# A nanobody against a Mycobacteriales mpaB-like oxygenase domain

The binder covered a mostly helical surface on an ER-bound oxygenase mpaB/mpaB'/Rubber oxygenase catalytic domain-containing protein from Mycobacteriales. An acidic stretch faced the nanobody's CDR2, aromatic and aliphatic patches faced CDR3, and a charged edge met the framework. All structures and binding outcomes here were computed, and none was checked by experiment.

Target sequence: MTVRAGSLLRRHLGDRRFLLTLPRAVGLQVLHPVIATALVEHAPYRLWLHKRRTVSQMIYLAHSGRTADSVIRFAHEHVKGVDDRGLRYHALHPEVFLFQHATYVETLMTAAEVYGPALTADDRELLYQQTCDWYRTYGVSDRDLPPTWSDFTDYFTEACATRLRRSPAADELRDQVLRPDEWIVRHLPDGAVRALQHPRAVELFDIPRRPADAATLRAVAATVRTGFALAPSRIRRVSQARLPQREISEGPPAPRADDPCPVR

Starting nanobody: QVQLQESGGGLVQPGGSLRLSCAASGSISSIDVMGWYRQAPGKQRELVAAITRRGRAAYADSVKGRFTISRDNAKNTVYLQMNSLKPEDTAVYYCTASPFFSPEAYWGQGTQVTVSS

Numbering runs sequentially along each chain, not by an antibody scheme. Each variant was built on, and compared with, the parent sequence, meaning the best design up to that point. Swaps always refer to the binder.

## The aromatic patch and its surroundings

R54H/F100T/P103F had much lower predicted affinity. In the parent, binder Arg54 formed salt bridges with target Asp151 and Asp154, Phe100 lay against the target's aromatic patch (Trp149, Phe152, Phe156), and Pro103 met target Val114, Leu196 and Leu217. The variant could not be placed reliably, and no one swap could be blamed.

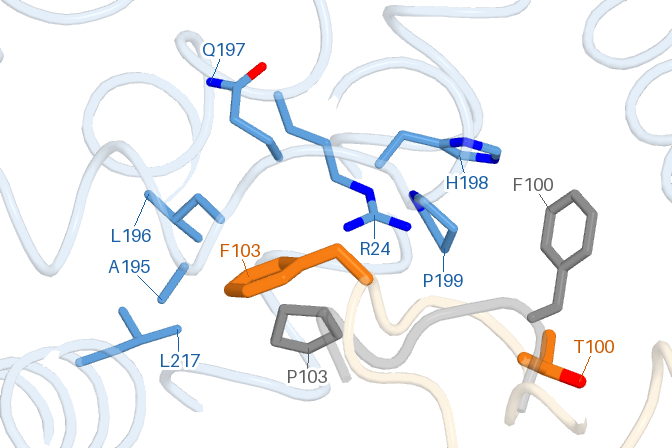
P103F and F100T overlaid on the parent's pose, with target Arg24, Leu196 and Leu217; old side chains are gray, new ones orange and target residues blue. These views use one predicted model apiece and draw its polar contacts as dashes; the description keeps to bonds found in a majority of the models.

F100E alone lowered predicted affinity and left the binding position uncertain. A carboxylate was probably a poor substitute for a ring among the target's aromatics, especially with target Glu106 nearby.

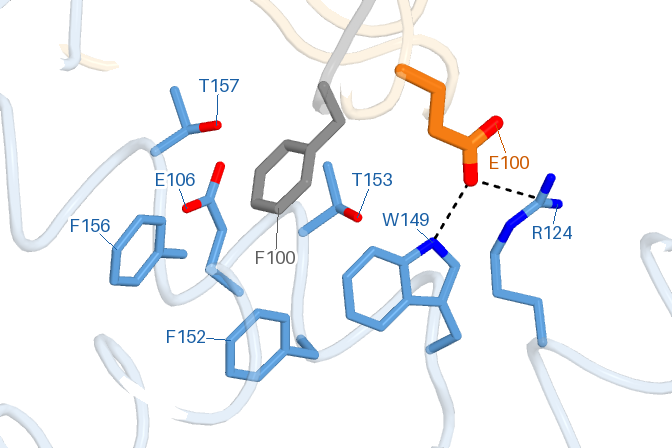
F100E with target Glu106, Trp149, Phe152 and Phe156.

With A58G/F100I/P103V, predicted affinity fell sharply. Binder Ala58 had rested on target Glu158, and glycine removed its methyl group while both hydrophobic CDR3 contacts were reshaped. No dependable complex emerged to show which change mattered.

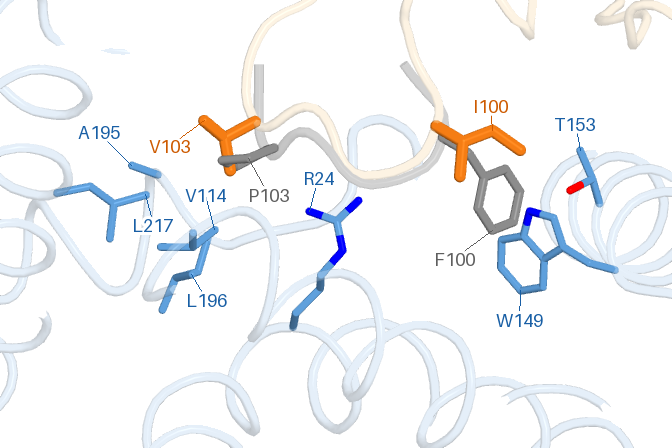
P103V and F100I with target Val114, Trp149 and Leu217.

## The CDR3 loop, from target Pro199 to Glu113

S98Y gave much higher predicted affinity and became the parent sequence. Binder Ser98 had made no lasting contact, whereas tyrosine reached target Pro199. Aromatic rings pack well on proline, which plausibly explained the gain. Contacts also shifted elsewhere: binder Tyr37 and Arg45 engaged target Arg200 and Glu203, while two backbone hydrogen bonds and the contact with target Val114 disappeared.

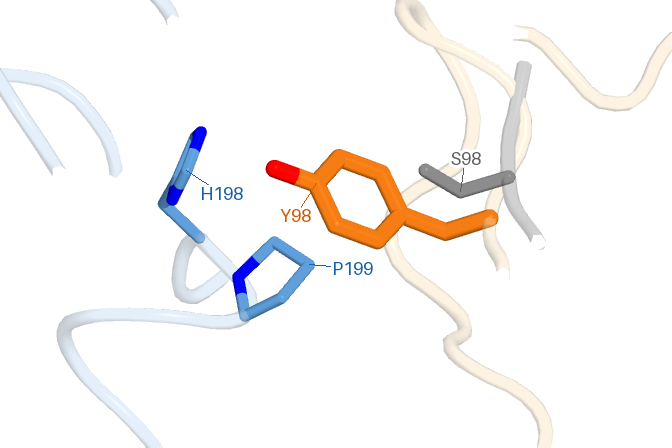
S98Y with target His198 and Pro199.

Predicted affinity was higher again with P99R/F101G, and both swaps were carried forward. Binder Pro99 had lacked a steady partner, but arginine formed a salt bridge with target Glu113. Glycine gave up Phe101's packing on target Met109, Glu113, Arg124 and Trp149, and only grazed the surface. The new charge pair, a more flexible loop or both may have outweighed that loss.

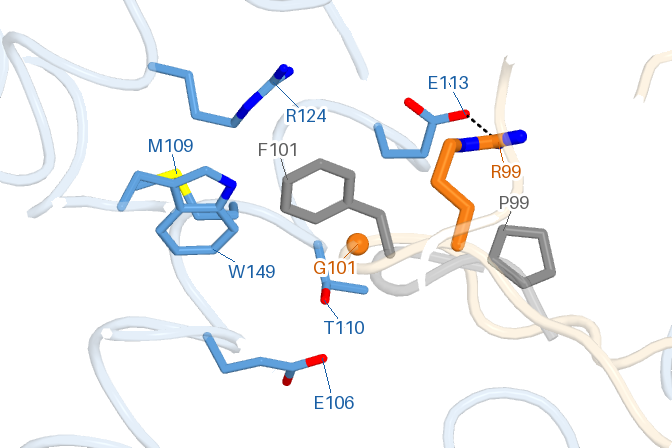
F101G and P99R with target Met109, Glu113, Arg124 and Trp149.

## The acidic stretch and the CDR3 tip

A58D/G101D/S102F had far lower predicted affinity, with no trustworthy placement. In the parent's geometry, the aspartates would have sat near target Glu158 and Glu106, suggesting repulsion. Phenylalanine also added bulk where binder Ser102 had only brushed target Arg24 and Glu113.

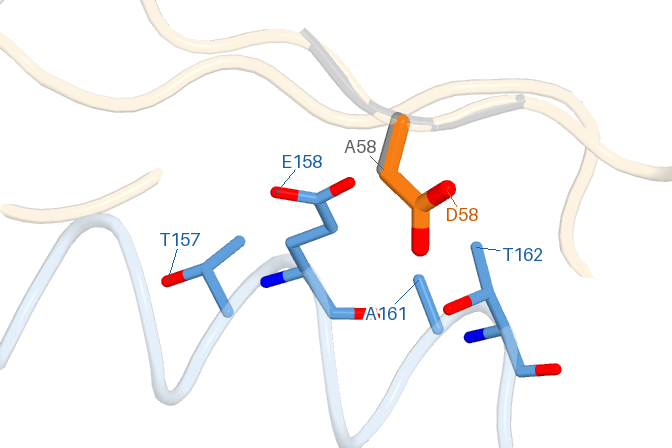
A58D overlaid on the parent's pose, with target Thr157, Glu158 and Ala161.

R99Q/F100L/G101N left predicted affinity about the same. Glutamine lost the salt bridge to target Glu113. Leucine still covered the aromatic patch and made a backbone hydrogen bond to target Arg24, while asparagine packed on target Met109 and Trp149 and made another to Thr110. These gains may have offset the lost charge pair.

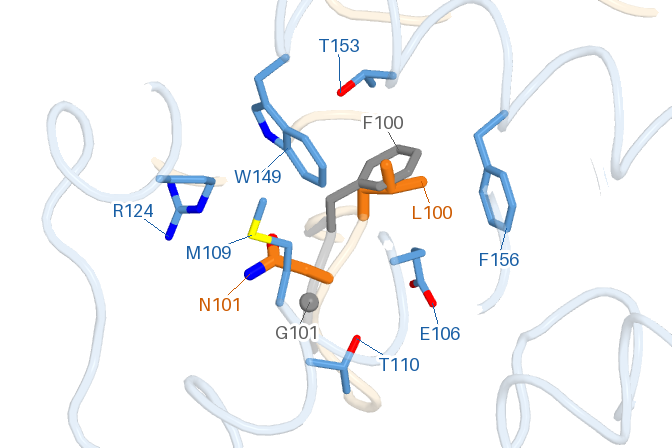
F100L and G101N with target Met109, Thr110, Trp149 and Phe156.

R54I/F100V/P103A also made little difference to predicted affinity. Isoleucine gave up both of Arg54's salt bridges but touched target Asp154, and valine stayed on the aromatic patch. Alanine traded proline's hydrophobic packing for a backbone hydrogen bond to target Glu113. New backbone bonds from binder Gly101 and Ser102 may have compensated for the losses.

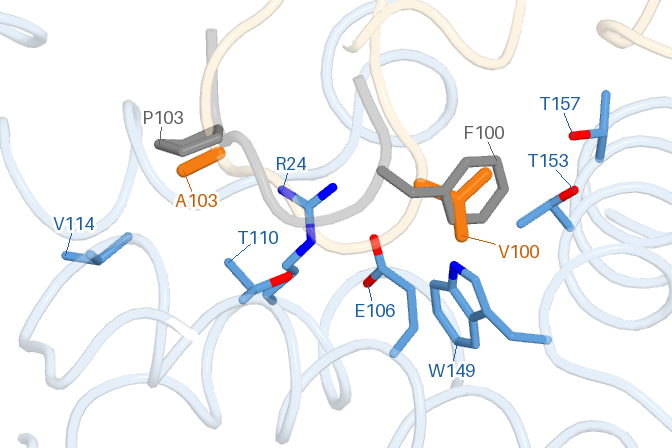
F100V and P103A with target Thr110, Val114, Trp149 and Thr153.

For R54E/P103F, predicted affinity was much lower. Glutamate hydrogen-bonded to target Ser150 but put a negative charge beside Asp151 and Asp154, arginine's former partners. Phenylalanine kept proline's contacts with target Val114 and Leu217 and added Arg218, while binder Val33 left target Thr157. Repulsion, crowding by the ring or both could have been responsible.

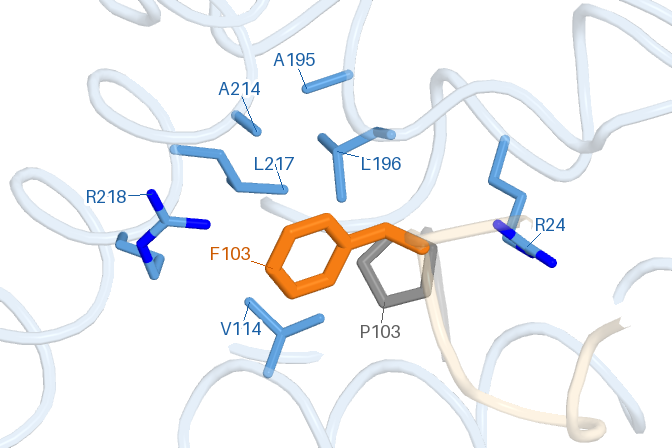
P103F with target Val114, Leu217 and Arg218.

## The hydrophobic contacts of CDR3

S29D/F100I/A105V raised predicted affinity and became the parent sequence. Binder position 29, in CDR1, had no steady target contact before or after. Isoleucine retained phenylalanine's packing on target Trp149, Thr153 and Phe156, and valine offered target Pro199 more hydrophobic surface than alanine had. The backbones of binder Gly101 and Ser102 gained hydrogen bonds to target Glu106 and Arg24. The loop may have seated better, though no swap was isolated.

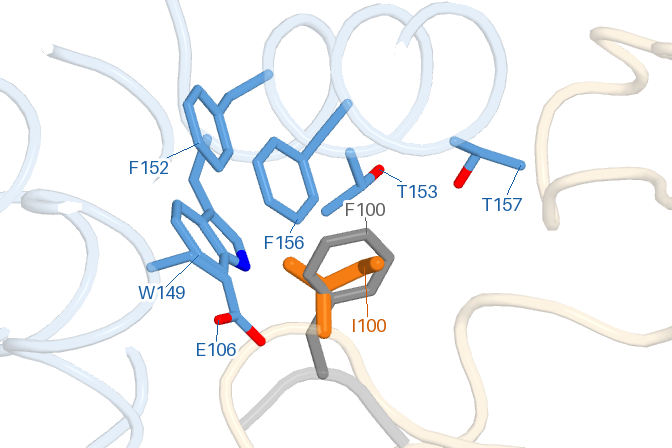
F100I with target Trp149, Thr153 and Phe156.

Predicted affinity was lower with R56S/I100F/G101F. Serine lost binder Arg56's salt bridge to target Glu158. The restored Phe101 regained its old contacts, but Phe100 now touched only target Thr153, and the backbone bonds to target Glu106 and Arg24 were gone. Two adjacent rings may have suited this version of the loop poorly.

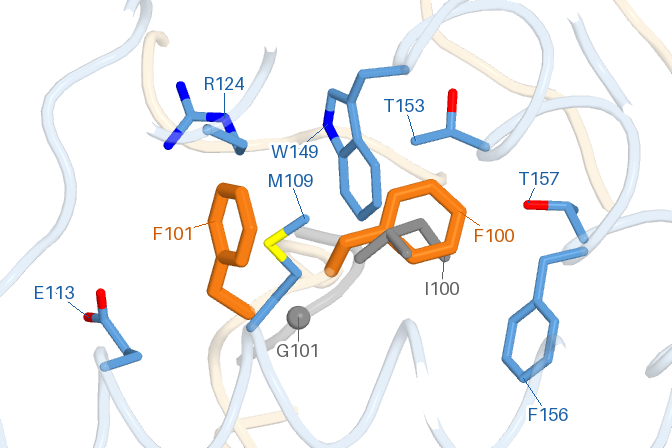
G101F and I100F with target Met109, Arg124, Trp149 and Thr153.

R99K/P103V/V105I produced no clear change in predicted affinity. Lysine lost the salt bridge to target Glu113, which hydrogen-bonded to binder Ser102 instead. Valine kept proline's packing on target Val114 and Leu217, and isoleucine stayed on Pro199. Since Ile100 and Val103 were tolerated together here, A58G became the likelier cause of the earlier A58G/F100I/P103V drop, although the parents differed.

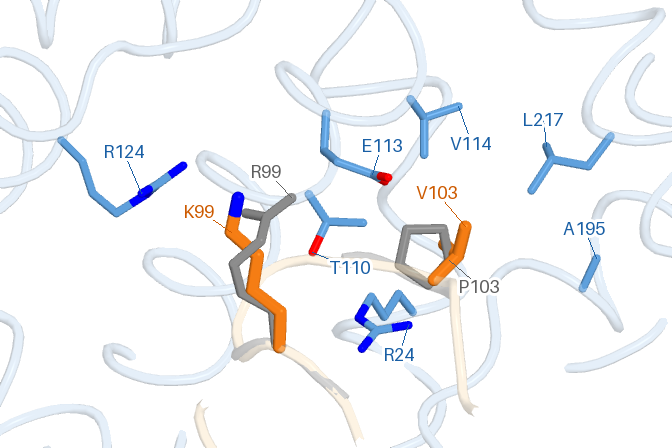
P103V and R99K with target Glu113, Val114, Arg124 and Leu217.

With Y98W, predicted affinity held steady. Tryptophan packed on target Pro199 as tyrosine had, and binder Tyr37 gained a hydrogen bond to target Glu203. Either aromatic ring apparently served.

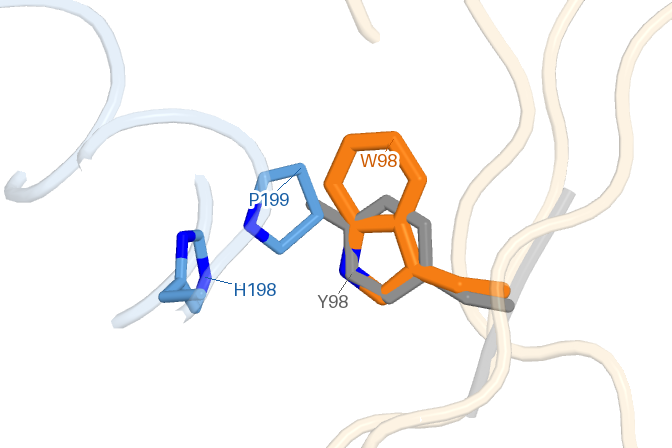
Y98W with target His198 and Pro199.

## CDR2 and the helix around target Glu106

T52D/G101L brought much lower predicted affinity, and the complex could not be modelled with confidence. Binder Thr52 had hydrogen-bonded to target Asp154, so aspartate probably introduced repulsion. Leucine may also have disturbed the backbone bond between binder Gly101 and target Glu106.

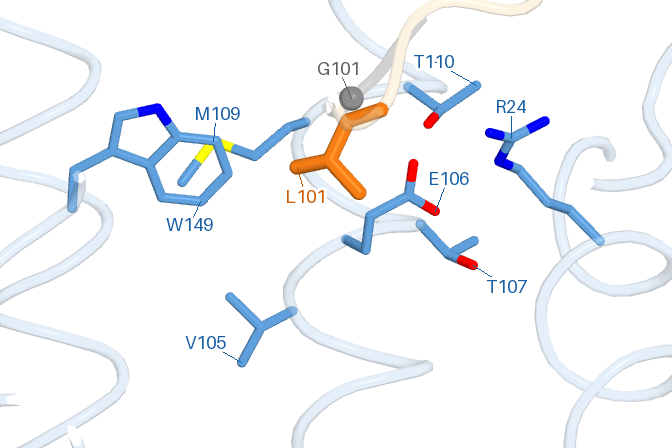
G101L overlaid on the parent's pose, with target Glu106, Met109, Thr110 and Trp149.

Predicted affinity was essentially unchanged by R56A/R99K. Alanine still touched target Asp154 but lost the salt bridge to Glu158, while lysine this time preserved the one to target Glu113. Arg56 therefore looked dispensable, pointing to the phenylalanines as the likelier problem in R56S/I100F/G101F.

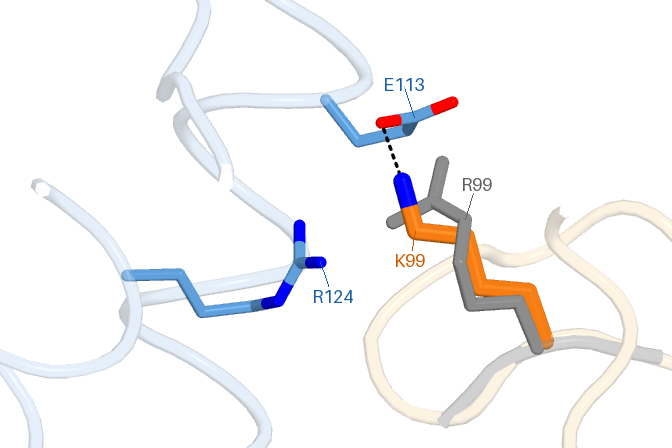
R99K with target Glu113 and Arg124.

## What the target wants from a binder

The best design carried S29D/S98Y/P99R/F100I/F101G/A105V and had much higher predicted affinity than the start, with a confidently modelled interface.

Final nanobody: QVQLQESGGGLVQPGGSLRLSCAASGSIDSIDVMGWYRQAPGKQRELVAAITRRGRAAYADSVKGRFTISRDNAKNTVYLQMNSLKPEDTAVYYCTAYRIGSPEVYWGQGTQVTVSS

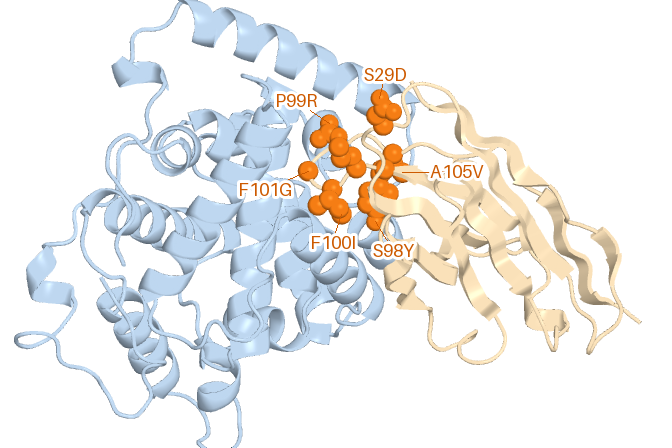
The final complex, with the target pale blue, the binder pale orange and side chains that differ from the start as orange spheres.

The predictions favor tyrosine or tryptophan at binder position 98, against target Pro199; S98Y was the only gain traced to a single swap. Position 100 suits a hydrophobic side chain on the Trp149 and Phe156 patch, and it need not be aromatic. With less certainty, they favor arginine or lysine at 99 near target Glu113, glycine at 101 with its backbone close to target Glu106, a compact nonpolar residue at 103 against target Val114 and Leu217, and valine or isoleucine at 105.

In CDR2, the predictions support keeping Thr52 and Ala58, while the arginines at 54 and 56 were each replaceable by a nonpolar residue in some combination. The main thing to avoid is negative charge facing the target's acidic residues: every variant with an acid at binder position 52, 54, 58, 100 or 101 had lower predicted affinity, though only F100E was tested alone. Phenylalanine at 103 is also suspect, as it appeared only in combinations with large predicted losses.